Client: The target is a DUF3240 domain-containing protein from Marinilabiliaceae: MKLLIAITVAEYRERLQEFFSEHQVSYYNEIETKGMRKIEKQHRLGNWFGKQTMGVDNITFIAFVGNEQADGLLENLLQCKAEMPQCNINAYVIDVEKGV

The starting antibody Fv, numbered sequentially along each chain, is: VH: QVQLVQSGAEVKKPGASVKVSCKASGYKFTIRRIHWVRQAPGQGLEWMGYIDPQDGTTNYHQNFKDRVTMTRDTSISTAYMELSRLRSDDTAVYYCARQFPFFKHKSPLAPWGQGTTVTVSS VL: DIVMSQSPSSLSASVGDRVTITCKSSQSLYRSKSKENYLAWYQQKPGKSPKLLILWASKSFSGVPDRFSGSGSGTDFTLTISSLQPEDFATYYCQQSYSGPTFGQGTKLEIK

Predicted structure:
Amino acid sequence: MKLLIAITVAEYRERLQEFFSEHQVSYYNEIETKGMRKIEKQHRLGNWFGKQTMGVDNITFIAFVGNEQADGLLENLLQCKAEMPQCNINAYVIDVEKGV
Amino acid sequence: QVQLVQSGAEVKKPGASVKVSCKASGYKFTIRRIHWVRQAPGQGLEWMGYIDPQDGTTNYHQNFKDRVTMTRDTSISTAYMELSRLRSDDTAVYYCARQFPFFKHKSPLAPWGQGTTVTVSS
Amino acid sequence: DIVMSQSPSSLSASVGDRVTITCKSSQSLYRSKSKENYLAWYQQKPGKSPKLLILWASKSFSGVPDRFSGSGSGTDFTLTISSLQPEDFATYYCQQSYSGPTFGQGTKLEIK
């Protein structure tokens, strides 16, 4: 059993839902998340020095799937990113050691 | 790079059959449907059907349902389209095209094979 | 089958011109669940296979120049080429993927 984590911008929420439906993933969880990145360059604010944090509205999908199913899902998403680099999807597969 | 390479041109007589091959490379063959589309001389594009290479499931357009057979050989990443009982109006370029690997069930087609000219004449 | 109608059937233009091609479907291509229109645009040069330009009415396919854009919703769609280049003279097809795919009859874009 594997845990699939897929993270995308909120714009692609429905697209990823349809992807899961088409690939026979009938149960998953969605989590509204913020993608956080610090801006390394200083802003000119009257000689003040400060770091700014930029947040992007993301949606994170969590699904528990079979081993072969996980490989197929990841291969699909990898191919999507390769053919459409602005896809803005990151996905990871993790082994599930134990669960109930 | 993703590529579909089709078999060469064919000349057939009415009543014969033709089998066109489509070899895929640059991706895992089983993860995407292969569609077949034809184009008669000076005409537009006509969708014939698809095959799912994973399990061999097919979906044929009603106009071709009784005459078309789509198969695949996953060991050589190749899809096939066979059209039987050929008529002169089956003269066309036959394309294979891959379902684009984005999120939609009914995605557009990319890439396309180079096409296979089939000429049916007495 | 969903009928796709393109206009015009042919068009003459010069390098640098702005060109629009329209496509009309016999029924809506919009799905409320996905909030997307299932319409694509293809370019086909003589003796070559079609190449995908636009998907979902308005999204550019990878590697497609910025001068190509798509717009529209429901039943009415437009492909725009903002500044024609010599390599853009071709035939253009719209295609619905809302159901079993069907194509417009094509629009041939010729050099003036």

Consultant: All structures and binding effects here are computed, not measured.

Client: The first trial makes heavy K28->Y and heavy F103->V. The lysine forms a salt bridge with target E75, and the phenylalanine rests against target R15 and F19. Is this version a better binder?

Consultant: No, it is predicted to be far poorer, so the start remains our reference, the best design so far. No reliable pose emerges, and neither substitution can be blamed alone.

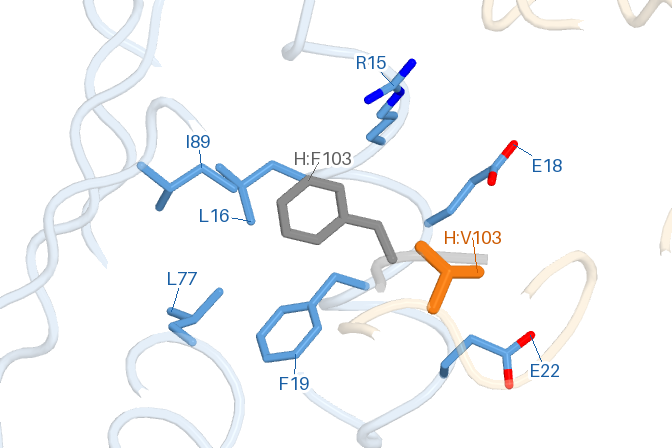
Heavy F103->V is shown near target R15 and F19, with the old side chain gray, the new one orange and the target's residues blue. In every panel, a dashed line is a polar contact in that particular model; the text counts only contacts that most of the models share.

Client: Heavy R98 forms a salt bridge with target E83. What does heavy R98->H do to engagement?

Consultant: Probably nothing, by the prediction, so the reference stays. The histidine makes no lasting contact, but heavy R32 trades its hydrogen bond to target N76 for one to Q79 and pairs with target E83, which may compensate.

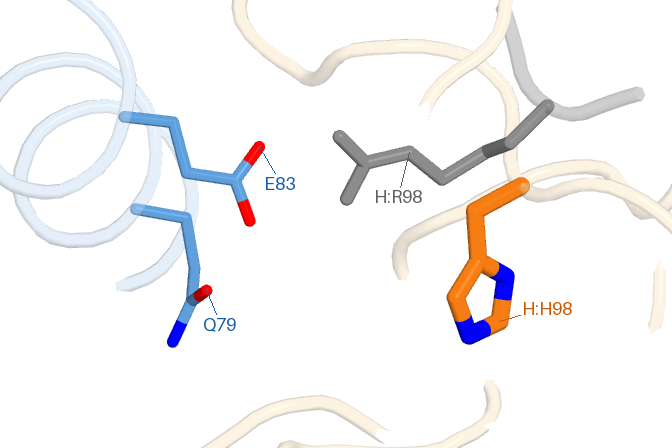
Heavy R98->H is shown with target Q79 and E83.

Client: Is heavy R32->N with heavy R98->A neutral? In the reference, these arginines bond to target N76 and E83, respectively.

Consultant: No, it is predicted to be very detrimental, with no dependable pose. Possibly neither position can now cover for the other at target E83.

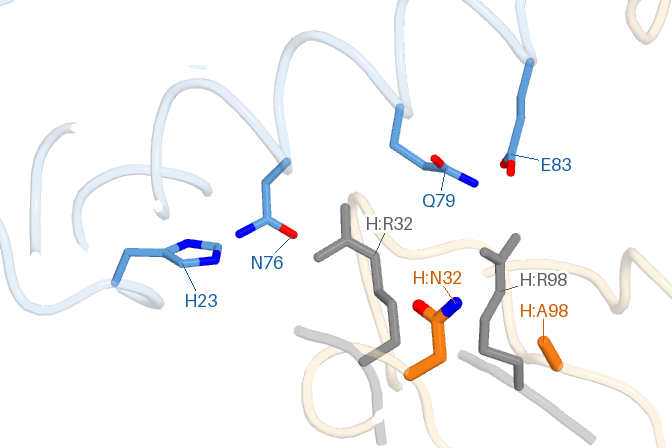
Heavy R32->N and R98->A are shown with target N76, Q79 and E83.

Client: Light K59 pairs with target E11 but lies near the like-charged target R15, while light F61 grazes target E83. Weaker or stronger with light K59->N and F61->Y?

Consultant: Much stronger in the prediction, and this becomes the reference. Light N59 hydrogen-bonds to target R15 and meets M84 and Q86, while light Y61 hydrogen-bonds to target E83. Relieved repulsion and the new bonds may both help, though their shares are unknown.

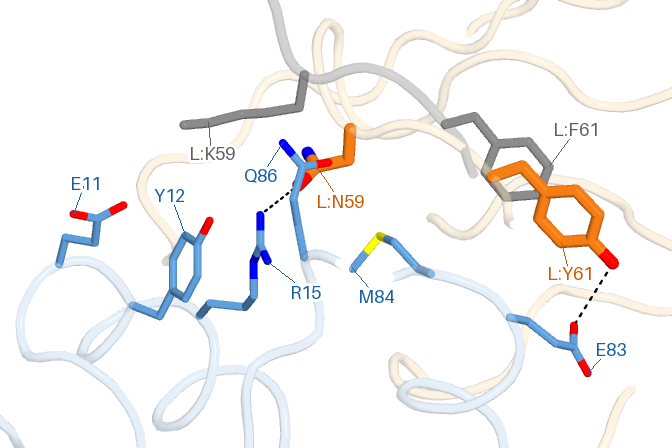
Light K59->N and F61->Y are shown with target E11, R15, E83 and M84.

Client: Heavy F102, in CDR-H3, nestles among target R15, F19, L77, C80, C87 and I89, and light K33 hydrogen-bonds to target S21. Would heavy F102->L with light K33->S be a step backward?

Consultant: Yes, predicted binding worsens. Leucine keeps most neighbours but loses target C87 and a backbone bond to target H23. Light S33 bonds to target E18, which loses its salt bridge with light R31. Poorer pocket filling or that rearrangement could be responsible.

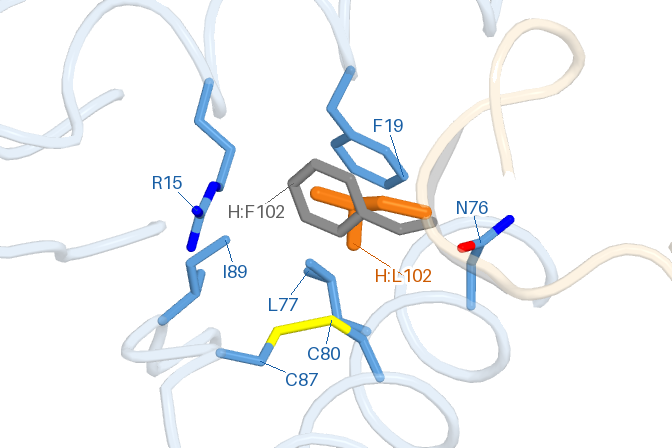
Heavy F102->L is shown with target F19, L77, C80 and C87.

Client: Heavy P101 lies against target Q79 and E83, and light S34 against target E18. Do heavy P101->S and light S34->D make a better binder?

Consultant: No, a far poorer one is predicted, without a trustworthy pose. Serine may loosen CDR-H3, and aspartate may repel target E18.

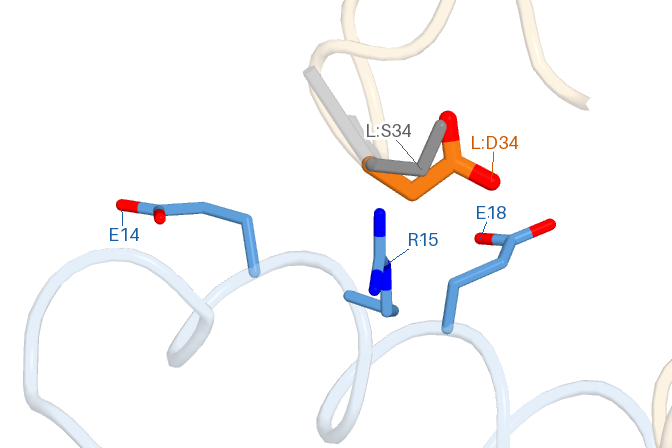
Light S34->D is laid onto the reference pose beside target E14, R15 and E18.

Client: What happens to engagement with only light S34->K, at that same contact with target E18?

Consultant: Far weaker engagement is expected, despite the opposite charges. No convincing pose is available to explain it, but the site may have room only for a small residue.

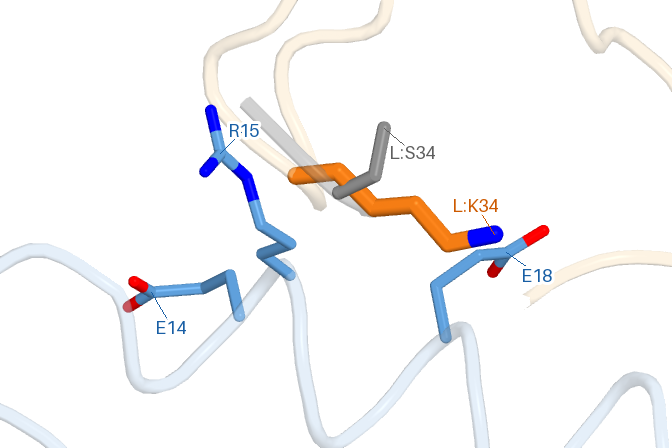
Light S34->K is laid onto the reference pose beside target E14, R15 and E18.

Client: Heavy R32 now leans on target Q79, and heavy R98 still pairs with target E83. Is heavy R32->K with R98->Y neutral?

Consultant: No, it is computed to be highly detrimental, and the pose is uncertain. Tyrosine cannot keep the salt bridge, and lysine may be unable to take it over as arginine can.

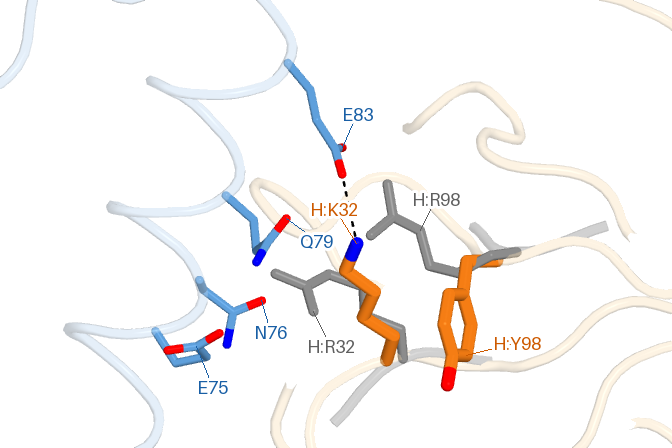
Heavy R32->K and R98->Y are shown with target Q79 and E83.

Client: Heavy K28 only brushes target E75, while heavy F100 covers target C80, E83 and M84. Weaker or stronger with heavy K28->H and F100->I?

Consultant: Far weaker, as modelled. The histidine gains a hydrogen bond to target E75, but the isoleucine reaches only target M84, and neighbouring CDR-H3 contacts shift. Losing the broad ring is a plausible cause, though this trial does not isolate it.

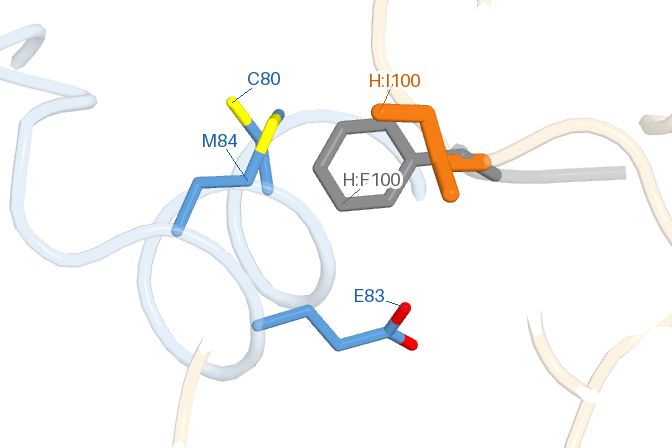
Heavy F100->I is shown with target C80, E83 and M84.

Client: Would heavy F103->V alone be a step backward? Its ring currently touches target E18, F19 and E22.

Consultant: Yes, modelled binding worsens. Valine keeps target E18 and F19 but misses E22, which gains a hydrogen bond from heavy H105. Heavy P101 also leaves target Q79 and E83, suggesting that the larger side chain helps seat the whole loop.

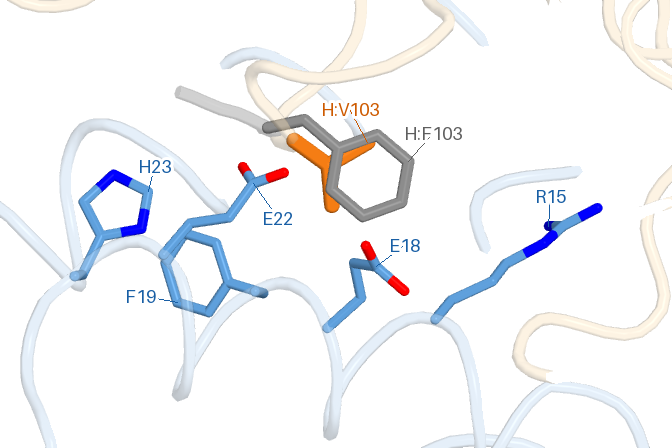
Heavy F103->V is shown with target E18, F19 and E22.

Client: Does heavy R32->H, replacing the arginine resting on target Q79, give a better binder?

Consultant: Yes, it is predicted to bind better and becomes the reference. Histidine hydrogen-bonds to target Q79, and light S34 gains a backbone bond with target R15, although light Y61 loses its bond to target E83. With heavy R98 supplying the charge, a compact ring may suit this helix surface better.

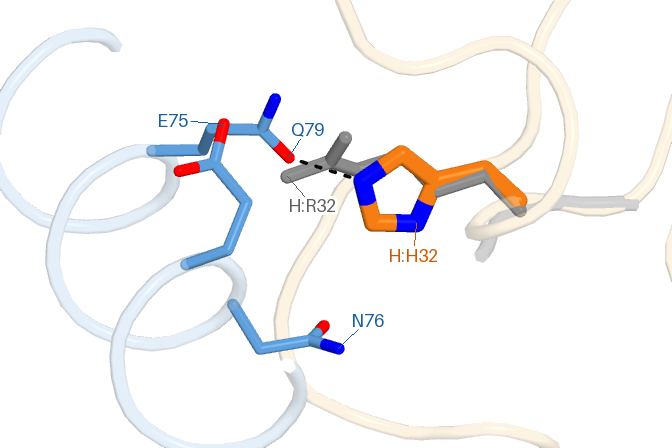
Heavy R32->H is shown with target E75, N76 and Q79.

Client: What do you expect from heavy H32->F with light Y61->D? The histidine has that bond to target Q79, and the tyrosine sits against target E83.

Consultant: Stronger engagement is predicted, and both substitutions enter the reference. Heavy F32 lies across target N76 and Q79. Light D61 only skims target E83 and P85, while light S62 settles against that proline. Broader packing by the phenyl ring may outweigh the lost hydrogen bond.

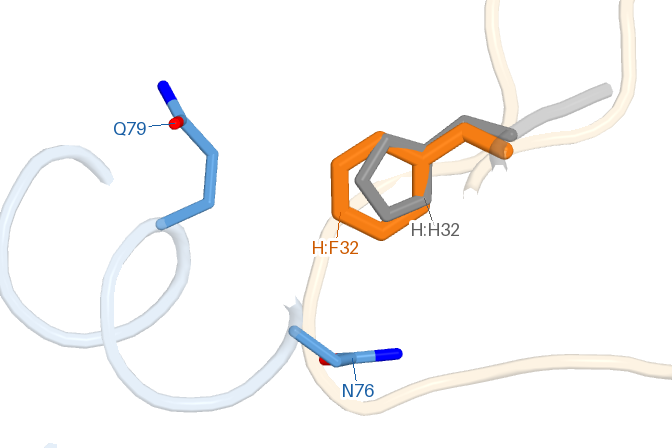
Heavy H32->F is shown with target N76 and Q79.

Client: Is heavy F32->Y with heavy P101->N neutral? The phenylalanine contacts target N76 and Q79, and the proline target Q79, C80 and E83.

Consultant: No, predicted binding falls sharply, leaving no credible pose. Both trials that replace this proline fare badly, which fits a role in shaping the loop. Each carries another substitution, however, and here the added hydroxyl could also interfere.

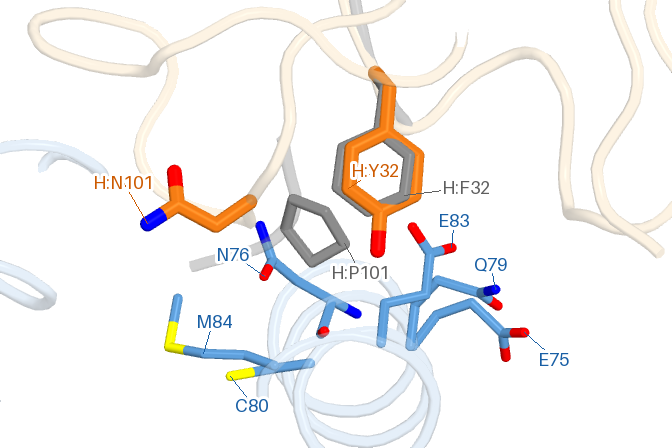
Heavy P101->N and F32->Y are laid onto the reference pose near target N76, Q79, C80 and E83.

Client: Weaker or stronger with heavy F32->H alone, changing the ring on target N76 and Q79?

Consultant: Weaker, by the prediction. Histidine regains its bond to target Q79 but gives up the packing on N76. Because light D61 stays in place, this isolates a preference for phenylalanine, probably for its fit against the helix.

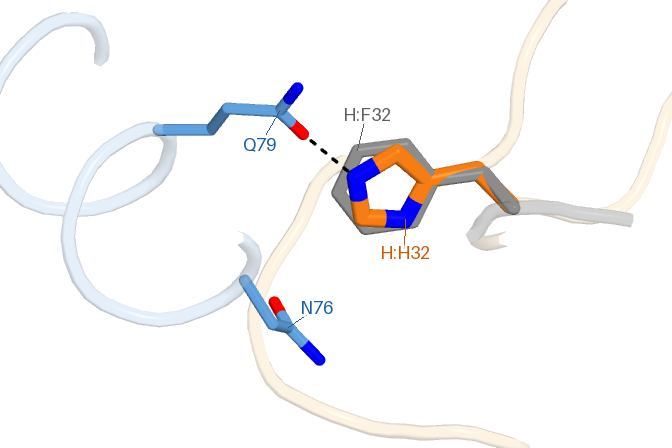
Heavy F32->H is shown with target N76 and Q79.

Client: Heavy Y27 touches target Q79, and heavy F102 is now surrounded by target R15, L16, F19, L77, C80, M84 and I89. Would heavy Y27->E with F102->M be a step backward?

Consultant: Yes, computed binding worsens greatly, and no pose is well defined. Flexible methionine may fill the largely hydrophobic pocket poorly, or glutamate may be unwelcome beside an acidic helix.

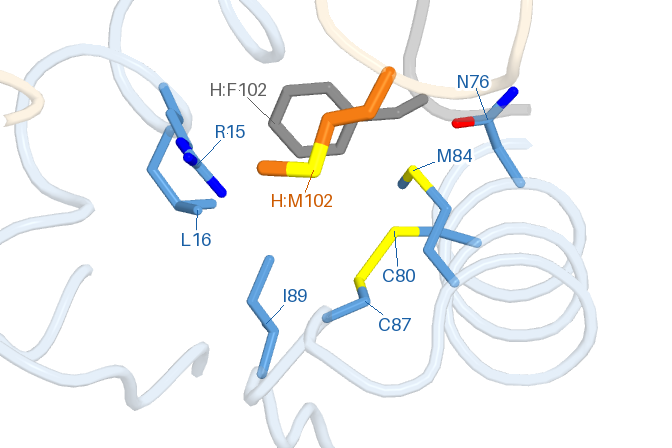
Heavy F102->M is shown with target R15, L16, C80, M84 and I89.

Client: Do heavy F102->T and light K33->N make a better binder? They replace that same pocket ring and the lysine bonded to target S21.

Consultant: No, the predicted binder is much poorer. Threonine touches only target M84, and the asparagine hardly reaches target E14. Heavy F103 moves onto target R15, F19 and C87, while heavy K104 loses target E22 and H23. The loop seems to rearrange around an underfilled pocket, though the light substitution may contribute.

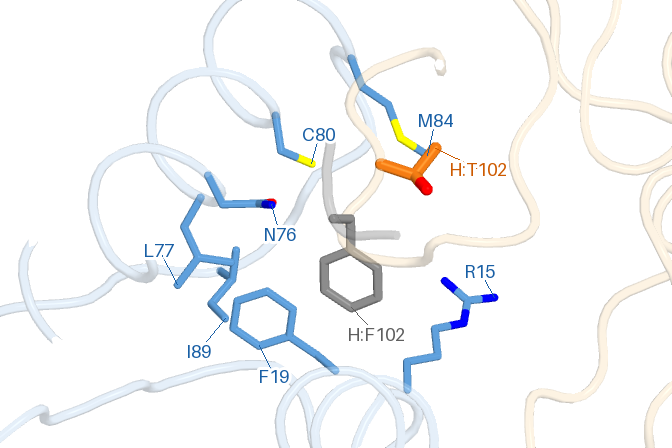
Heavy F102->T is shown with target F19, L77, C80, M84 and I89.

Client: Which design comes out best overall?

Consultant: The one carrying heavy R32->F, light K59->N and light F61->D relative to the start. It is predicted to bind far better than the start, with a confidently modelled interface: VH: QVQLVQSGAEVKKPGASVKVSCKASGYKFTIFRIHWVRQAPGQGLEWMGYIDPQDGTTNYHQNFKDRVTMTRDTSISTAYMELSRLRSDDTAVYYCARQFPFFKHKSPLAPWGQGTTVTVSS VL: DIVMSQSPSSLSASVGDRVTITCKSSQSLYRSKSKENYLAWYQQKPGKSPKLLILWASNSDSGVPDRFSGSGSGTDFTLTISSLQPEDFATYYCQQSYSGPTFGQGTKLEIK

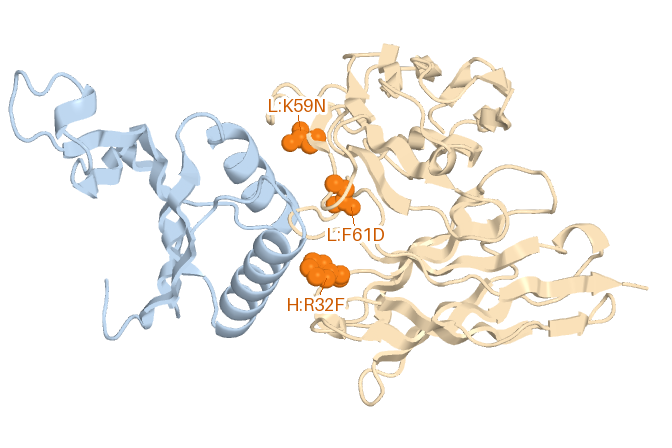
The final complex is shown with the target pale blue, the binder pale orange and side chains that differ from the start as orange spheres.

Client: What does this target want from a binder?

Consultant: The predictions favor an aromatic centre with charged partners around it. Heavy F102 fills the hydrophobic pocket between the target's helices, heavy F100 and light W56 cover target M84, and heavy Y27, F32 and P101 gather around target Q79. Salt bridges join heavy R98 to target E83, and light R31, K35 and E36 to target E18, E14 and R15, respectively.

They also favor keeping heavy F103 large and light S34 small. Neutral asparagine at light 59 appears to suit the area near target R15, although that evidence comes from paired substitutions. With the same caution, they argue against removing the rings at heavy 100 to 102, or replacing both heavy 32 and 98 so that neither offers an arginine to target E83.